The target is a hemerythrin-like domain-containing protein from Legionella. The site is a largely helical surface with an adjoining loop, and the binder is a nanobody, numbered sequentially along its chain. All structures and binding changes here are computed by modelling the interface, not measured.

Target sequence: MSIYTFIKKDHRNVEELLAKIEKLEYDQIELRNDLFNKLQAKILVHSKAEEKIFYSPLQRFSLTEEEIKHAKEEHAKVEHMLERLSDSSLNGAGWFHLFTTMAATIRHHIREEESQIFEDAEVELSSEKAQEMEIAMKNEERKIEHNIHPHMR

Starting nanobody: QVQLQESGGGLVQPGGSLRLSCAASGRTFEILVISWFRQAPGKEREFVATANLVVPRTFYADSVQGRFTVSRDNAKNTVYLQMNSLKPEDTAVYYCAILASSPPGPLEWYWGQGTQVTVSS

Each variant is made from the parent, the best design so far, and compared with it.

## Variant 1: positions 54 and 101

Judged against the parent, V54→E/S101→V confers improved predicted binding. In CDR2, valine rests against target R107, whereas glutamate forms a salt bridge with target R111. In CDR3, V101 turns a glancing contact with target H108 into real packing. Either gain could outweigh the few packing contacts lost elsewhere. Both edits carry forward.

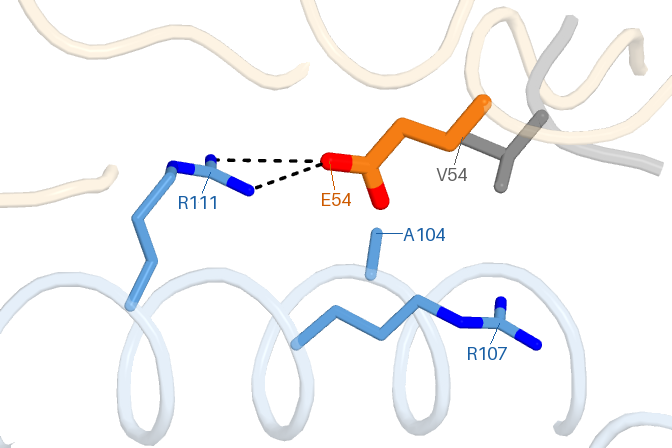
V54→E near target A104, R107 and R111, with the old side chain gray, the new one orange and target residues blue. Each close-up shows one of several predicted models, with close polar atoms joined by dashes; the text follows the consensus of the predictions, so the two can differ.

## Variant 2: positions 54 and 101

Let's talk about E54→R/V101→A. It hurts predicted binding. Arginine replaces the salt bridge with a positive charge beside target R107 and R111, and alanine hardly reaches target H108. Repulsion and lost packing probably both contribute. The parent stays.

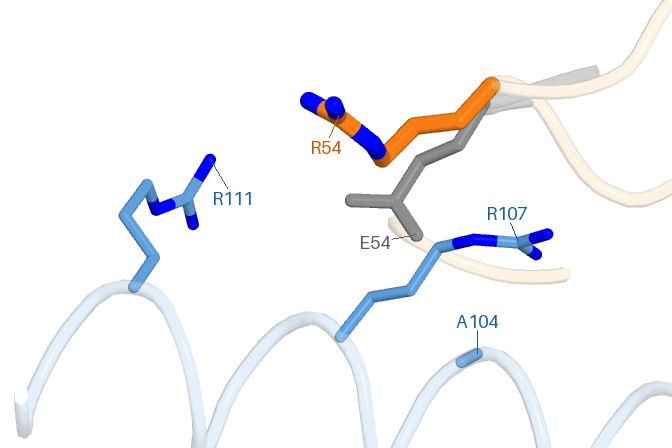
E54→R near target R107 and R111.

## Variant 3: positions 52 and 53

Next is N52→S/L53→V, and the predicted verdict is an improved binder. In CDR2, serine only brushes target T100, where asparagine packed, and neither residue at 53 keeps hold of the target. The contacts do not explain the gain. This becomes the parent.

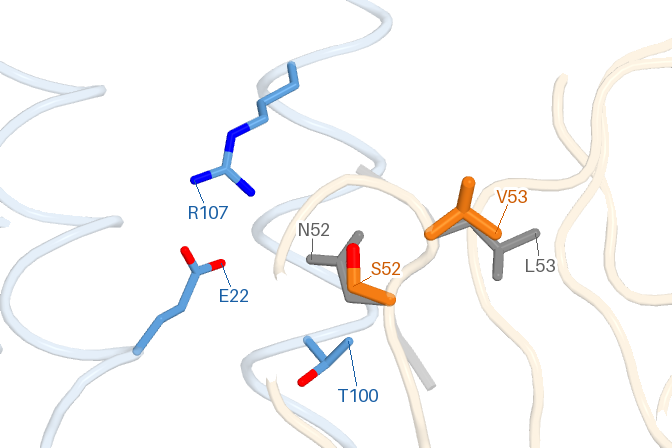
N52→S/L53→V near target E22, T100 and R107.

## Variant 4: positions 32, 50, 59 and 99

Against the parent, L32→I/T50→Y/F59→L/L99→G greatly diminishes predicted binding. Tyrosine at CDR2 position 50 still meets target T100 but loses threonine's hydrogen bond to target H97. Leucine at 59 keeps the contacts with target Y26 and F96, while positions 32 and 99 go from marginal contact to little or none.

The binder also moves and sheds packing elsewhere, perhaps because tyrosine is too large for threonine's place. The edits are dropped.

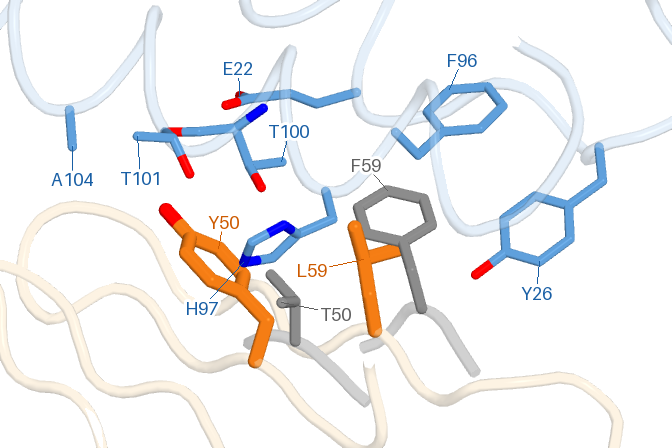
F59→L/T50→Y near target Y26, F96, H97 and T100.

## Variant 5: positions 104 and 109

Consider P104→R/W109→D in CDR3. It hurts predicted binding. The binder's W109 lays its broad ring against target H97 and T101, contacts that a short, charged aspartate loses. Position 104 engages the target in neither form, so the tryptophan is the likelier cause. The parent stays.

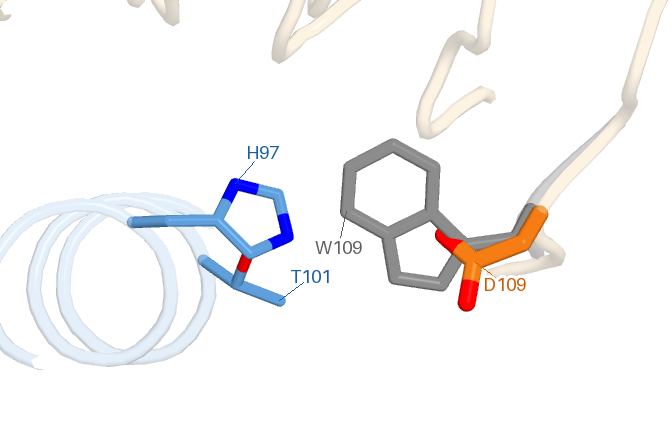
W109→D near target H97 and T101.

## Variant 6: positions 33, 35, 51 and 109

For V33→Y/S35→A/A51→Q/W109→V, the predicted verdict is a badly impaired binder. In CDR1, tyrosine extends valine's contact with target T100 to T101 and hydrogen-bonds to target H97. However, the binder's hydrogen bonds to H97 from S35 and T50 disappear, as does W109's packing. Glutamine at 51 loses alanine's faint touch on target T100.

The tyrosine apparently cannot make up for the histidine's lost partners. Nothing is kept.

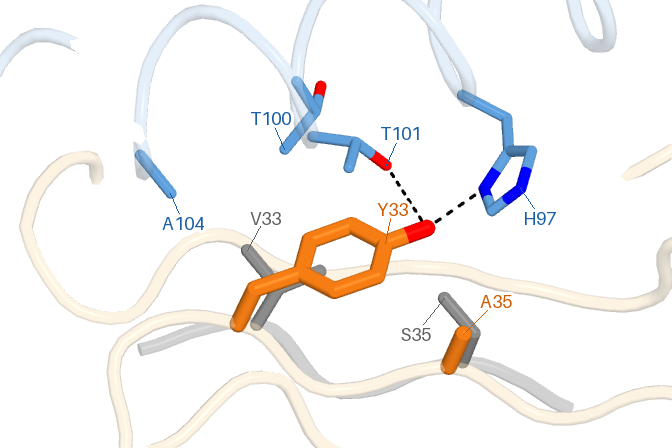
V33→Y/S35→A near target H97, T100 and T101.

## Variant 7: positions 99, 104, 106 and 108

Compared with the parent, L99→Y/P104→R/P106→R/E108→G confers improved predicted binding. Leucine at 99 only skims target T101, A104 and T105. Tyrosine packs against the first two and hydrogen-bonds to the third, a good use of a ring with a polar tip.

The binder's R106 grazes target H70 and E73, its positions 104 and 108 stay unengaged, and its L107 gains a backbone hydrogen bond to target K77. Tyrosine is the most visible contributor, but is not tested alone. All four CDR3 edits carry forward.

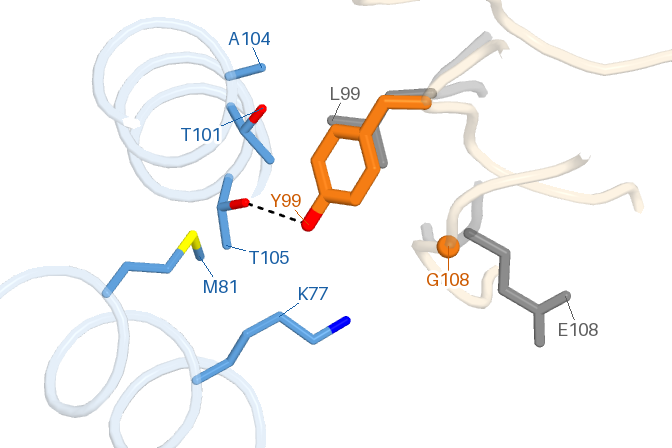
L99→Y/E108→G near target K77, T101, A104 and T105.

## Variant 8: positions 30, 50, 57 and 99

Let's turn to E30→S/T50→Q/R57→Y/Y99→S. It severely hurts predicted binding, and the model cannot place the binder reliably. In the parent, E30 forms a salt bridge with target R111, R57 hydrogen-bonds to the backbone of target E22 and L24, and T50 and Y99 hold the central helix. Replacing them together plausibly removes too many anchors. The parent stays.

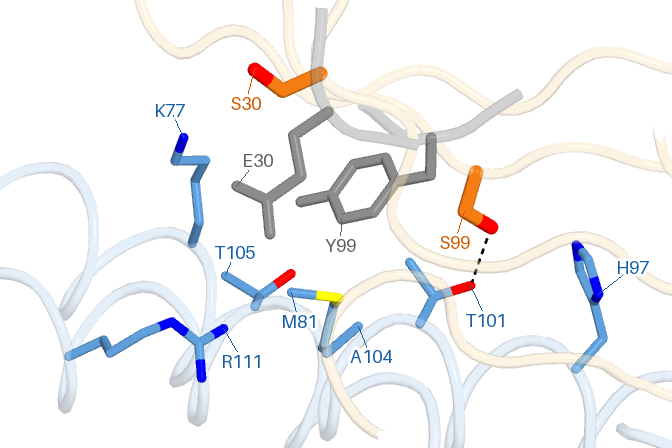
Y99→S/E30→S with target T101, A104, T105 and R111.

## Variant 9: positions 101 and 105

For V101→S/G105→S, the predicted verdict is a roughly equivalent binder. Serine at 101 gives up most of valine's packing against target H108. At 105, where glycine made only faint contacts, serine hydrogen-bonds to target E112 and, through the backbone, to target H70. Loss and gain may cancel, and the parent is retained.

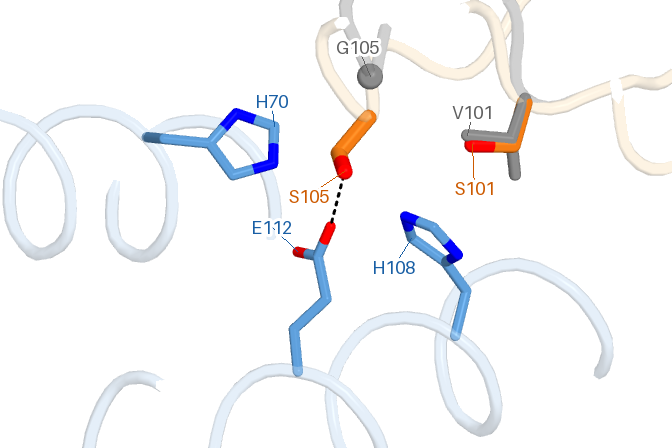
G105→S/V101→S near target H70, H108 and E112.

## Variant 10: positions 30, 52, 57 and 107

Judged against the parent, E30→D/S52→Y/R57→L/L107→S greatly diminishes predicted binding. Aspartate keeps the charge but loses target R111, perhaps for lack of reach. Leucine at 57 touches target E22 without arginine's hydrogen bonds. Serine at 107 bonds to target K77 but abandons the packing against target T105 and H108.

Tyrosine at 52 adds a hydrogen bond to target E22 and broad packing, yet the binder settles differently, trading other contacts. The edits are dropped.

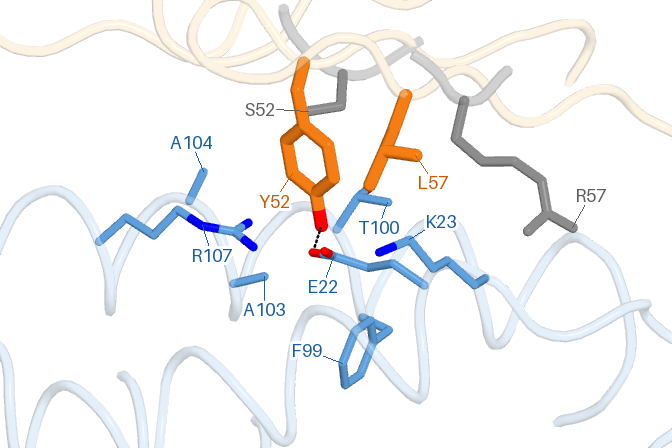
S52→Y/R57→L near target E22, T100, A103 and A104.

## Variant 11: positions 50 and 107

Now take T50→G/L107→W. It severely hurts predicted binding. Glycine has no side chain to bond with target H97 or touch target T100. Tryptophan keeps leucine's packing, reaches target E74 and hydrogen-bonds to target H108, but the bond to target K77 goes. The binder's F59 and Y99 also lose contacts. Removing threonine is a likely cause, though tryptophan's bulk may contribute. The parent stays.

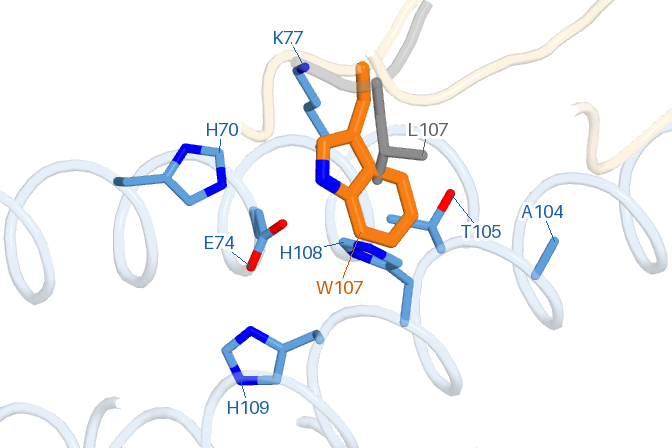
L107→W near target E74, K77, T105 and H108.

## Variant 12: positions 33 and 57

For V33→Y/R57→W, the predicted verdict is a badly impaired binder, with no trustworthy placement on the target. Large rings replace a compact valine against target T100 and a flexible arginine bonded to the target's backbone. Crowding and lost hydrogen bonds are plausible, but there are no new contacts to inspect. Neither edit is kept.

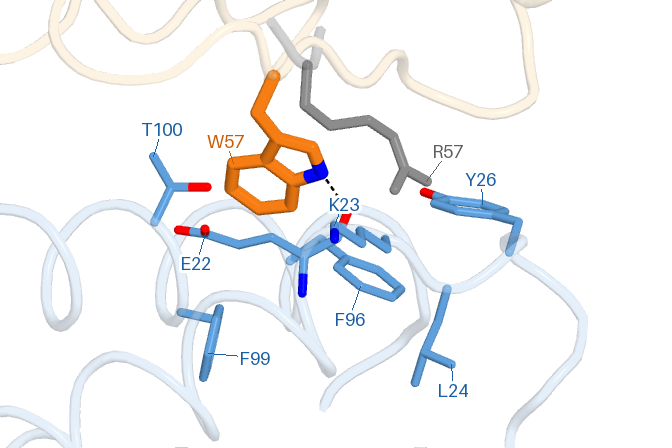
R57→W near target E22, K23, L24 and Y26.

## Variant 13: positions 59 and 107

Relative to the parent, F59→M/L107→N greatly diminishes predicted binding. Methionine still meets target Y26 and F96. Asparagine retains the backbone bond to target K77 but loses the packing against target T105 and H108, suggesting that this spot prefers a nonpolar side chain. The binder's T50 and framework Y60 also lose hydrogen bonds, and its Y99 leaves target A104. The parent stays.

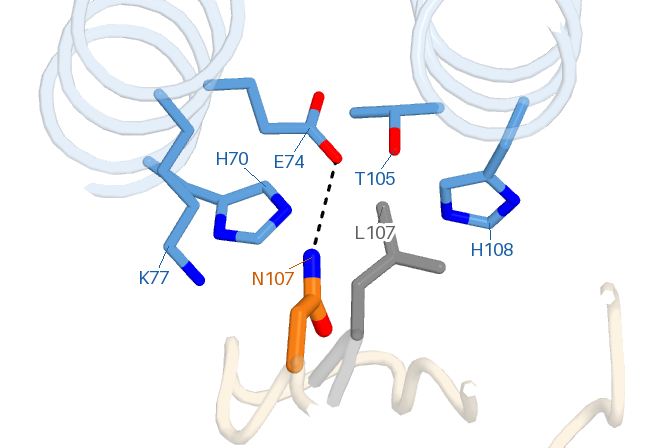
L107→N near target K77, T105 and H108.

## Variant 14: positions 52 and 99

Let's talk about S52→K/Y99→D. It severely hurts predicted binding, leaving the binder's position uncertain. Lysine puts a long, charged chain where serine brushed target T100. Aspartate removes the ring that covered target T101 and A104. Either charge could be costly to bury, and both edits are dropped.

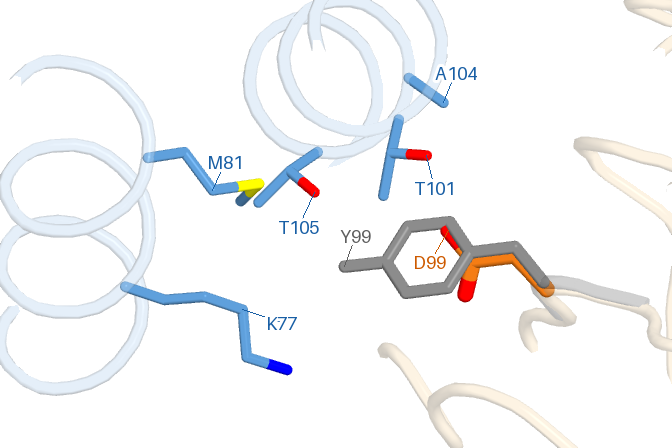
S52→K/Y99→D laid onto the parent's pose, showing Y99→D near target T101, A104 and T105.

## Variant 15: positions 54 and 57

For E54→Y/R57→Y, the predicted verdict is an impaired binder. Tyrosine at 54 lies against target A104 and R107 but forfeits the salt bridge to target R111. Tyrosine at 57 bonds to the backbone of target L24 but no longer to E22. Aromatic surface seems a poor substitute for these polar links. The parent stays.

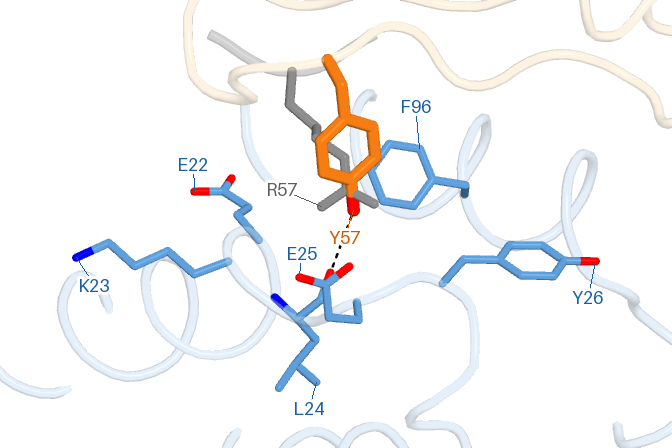
R57→Y near target E22, L24 and E25.

## Variant 16: positions 57 and 99

Against the parent, R57→D/Y99→L greatly diminishes predicted binding. Aspartate loses arginine's backbone hydrogen bonds and brings negative charge to a region containing target E22 and E25. Leucine keeps only target T101 from tyrosine's contacts. The binder's T50 and L107 lose their hydrogen bonds too, so the damage appears to spread. Neither edit is kept.

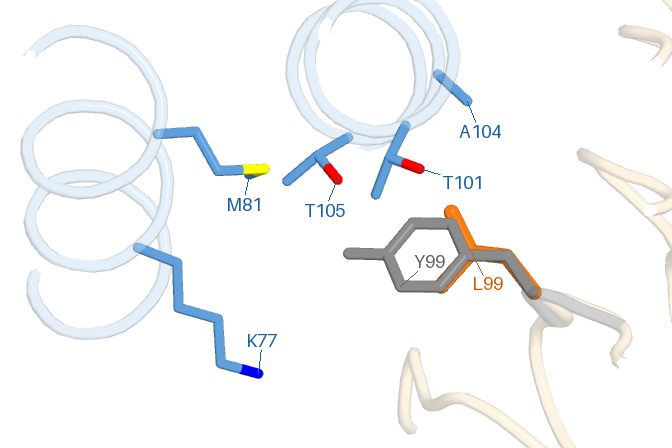
Y99→L near target T101, A104 and T105.

## Variant 17: positions 30, 32, 52 and 101

Consider E30→S/L32→Y/S52→G/V101→A. It severely hurts predicted binding. None of the new residues keeps a lasting contact. The salt bridge to target R111 goes, along with packing against target A104 and H108 and the light touch on target T100. The blame cannot be divided, and the parent stays.

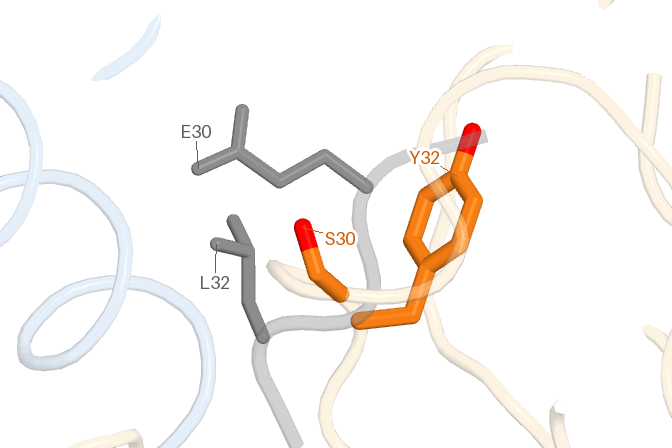
L32→Y/E30→S, with the old binder laid onto the new pose and no target residue close enough to draw.

## What the target wants

The best design is variant 7, carrying N52→S/L53→V/V54→E/L99→Y/S101→V/P104→R/P106→R/E108→G. It is predicted to bind far better than the starting nanobody, with a confidently modelled interface.

Final nanobody: QVQLQESGGGLVQPGGSLRLSCAASGRTFEILVISWFRQAPGKEREFVATASVEVPRTFYADSVQGRFTVSRDNAKNTVYLQMNSLKPEDTAVYYCAIYAVSPRGRLGWYWGQGTQVTVSS

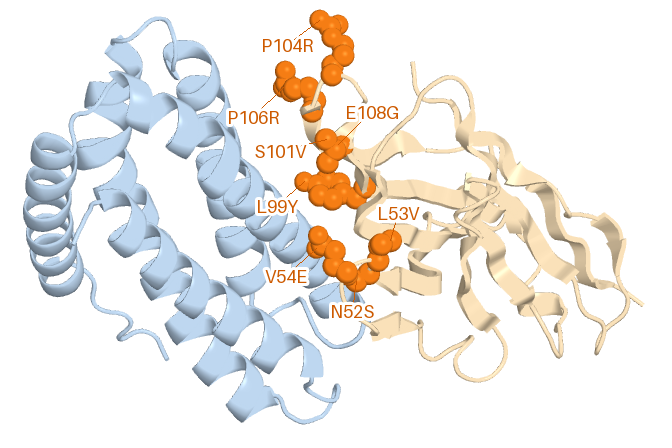
The final complex, with the target pale blue, the binder pale orange and side chains that differ from the start as orange spheres.

Since edits always come in groups, these preferences are inferences. At the centre, the predictions favor small hydroxyl side chains, the binder's S35 and T50, bonding to target H97, with its aromatic F37, F47 and W109 packed around that histidine. Along the same helix, they favor tyrosine at binder position 99 and aliphatic residues at 32, 33 and 107. Valine at 101 suits target H108, though it appears replaceable alongside serine at 105.

On one flank, the predictions favor glutamates at binder positions 30 and 54, facing target R111. On the other, they favor arginine at 57 to reach the backbone of target E22 and L24, and phenylalanine at 59 against target Y26 and F96.

They disfavor positive charge at binder position 54, acids at 57 or 99, small polar residues at 107, and removing W109 or T50. Bulky residues at 33, 50 or 52 appear only in variants predicted to bind far worse, even where they add contacts of their own.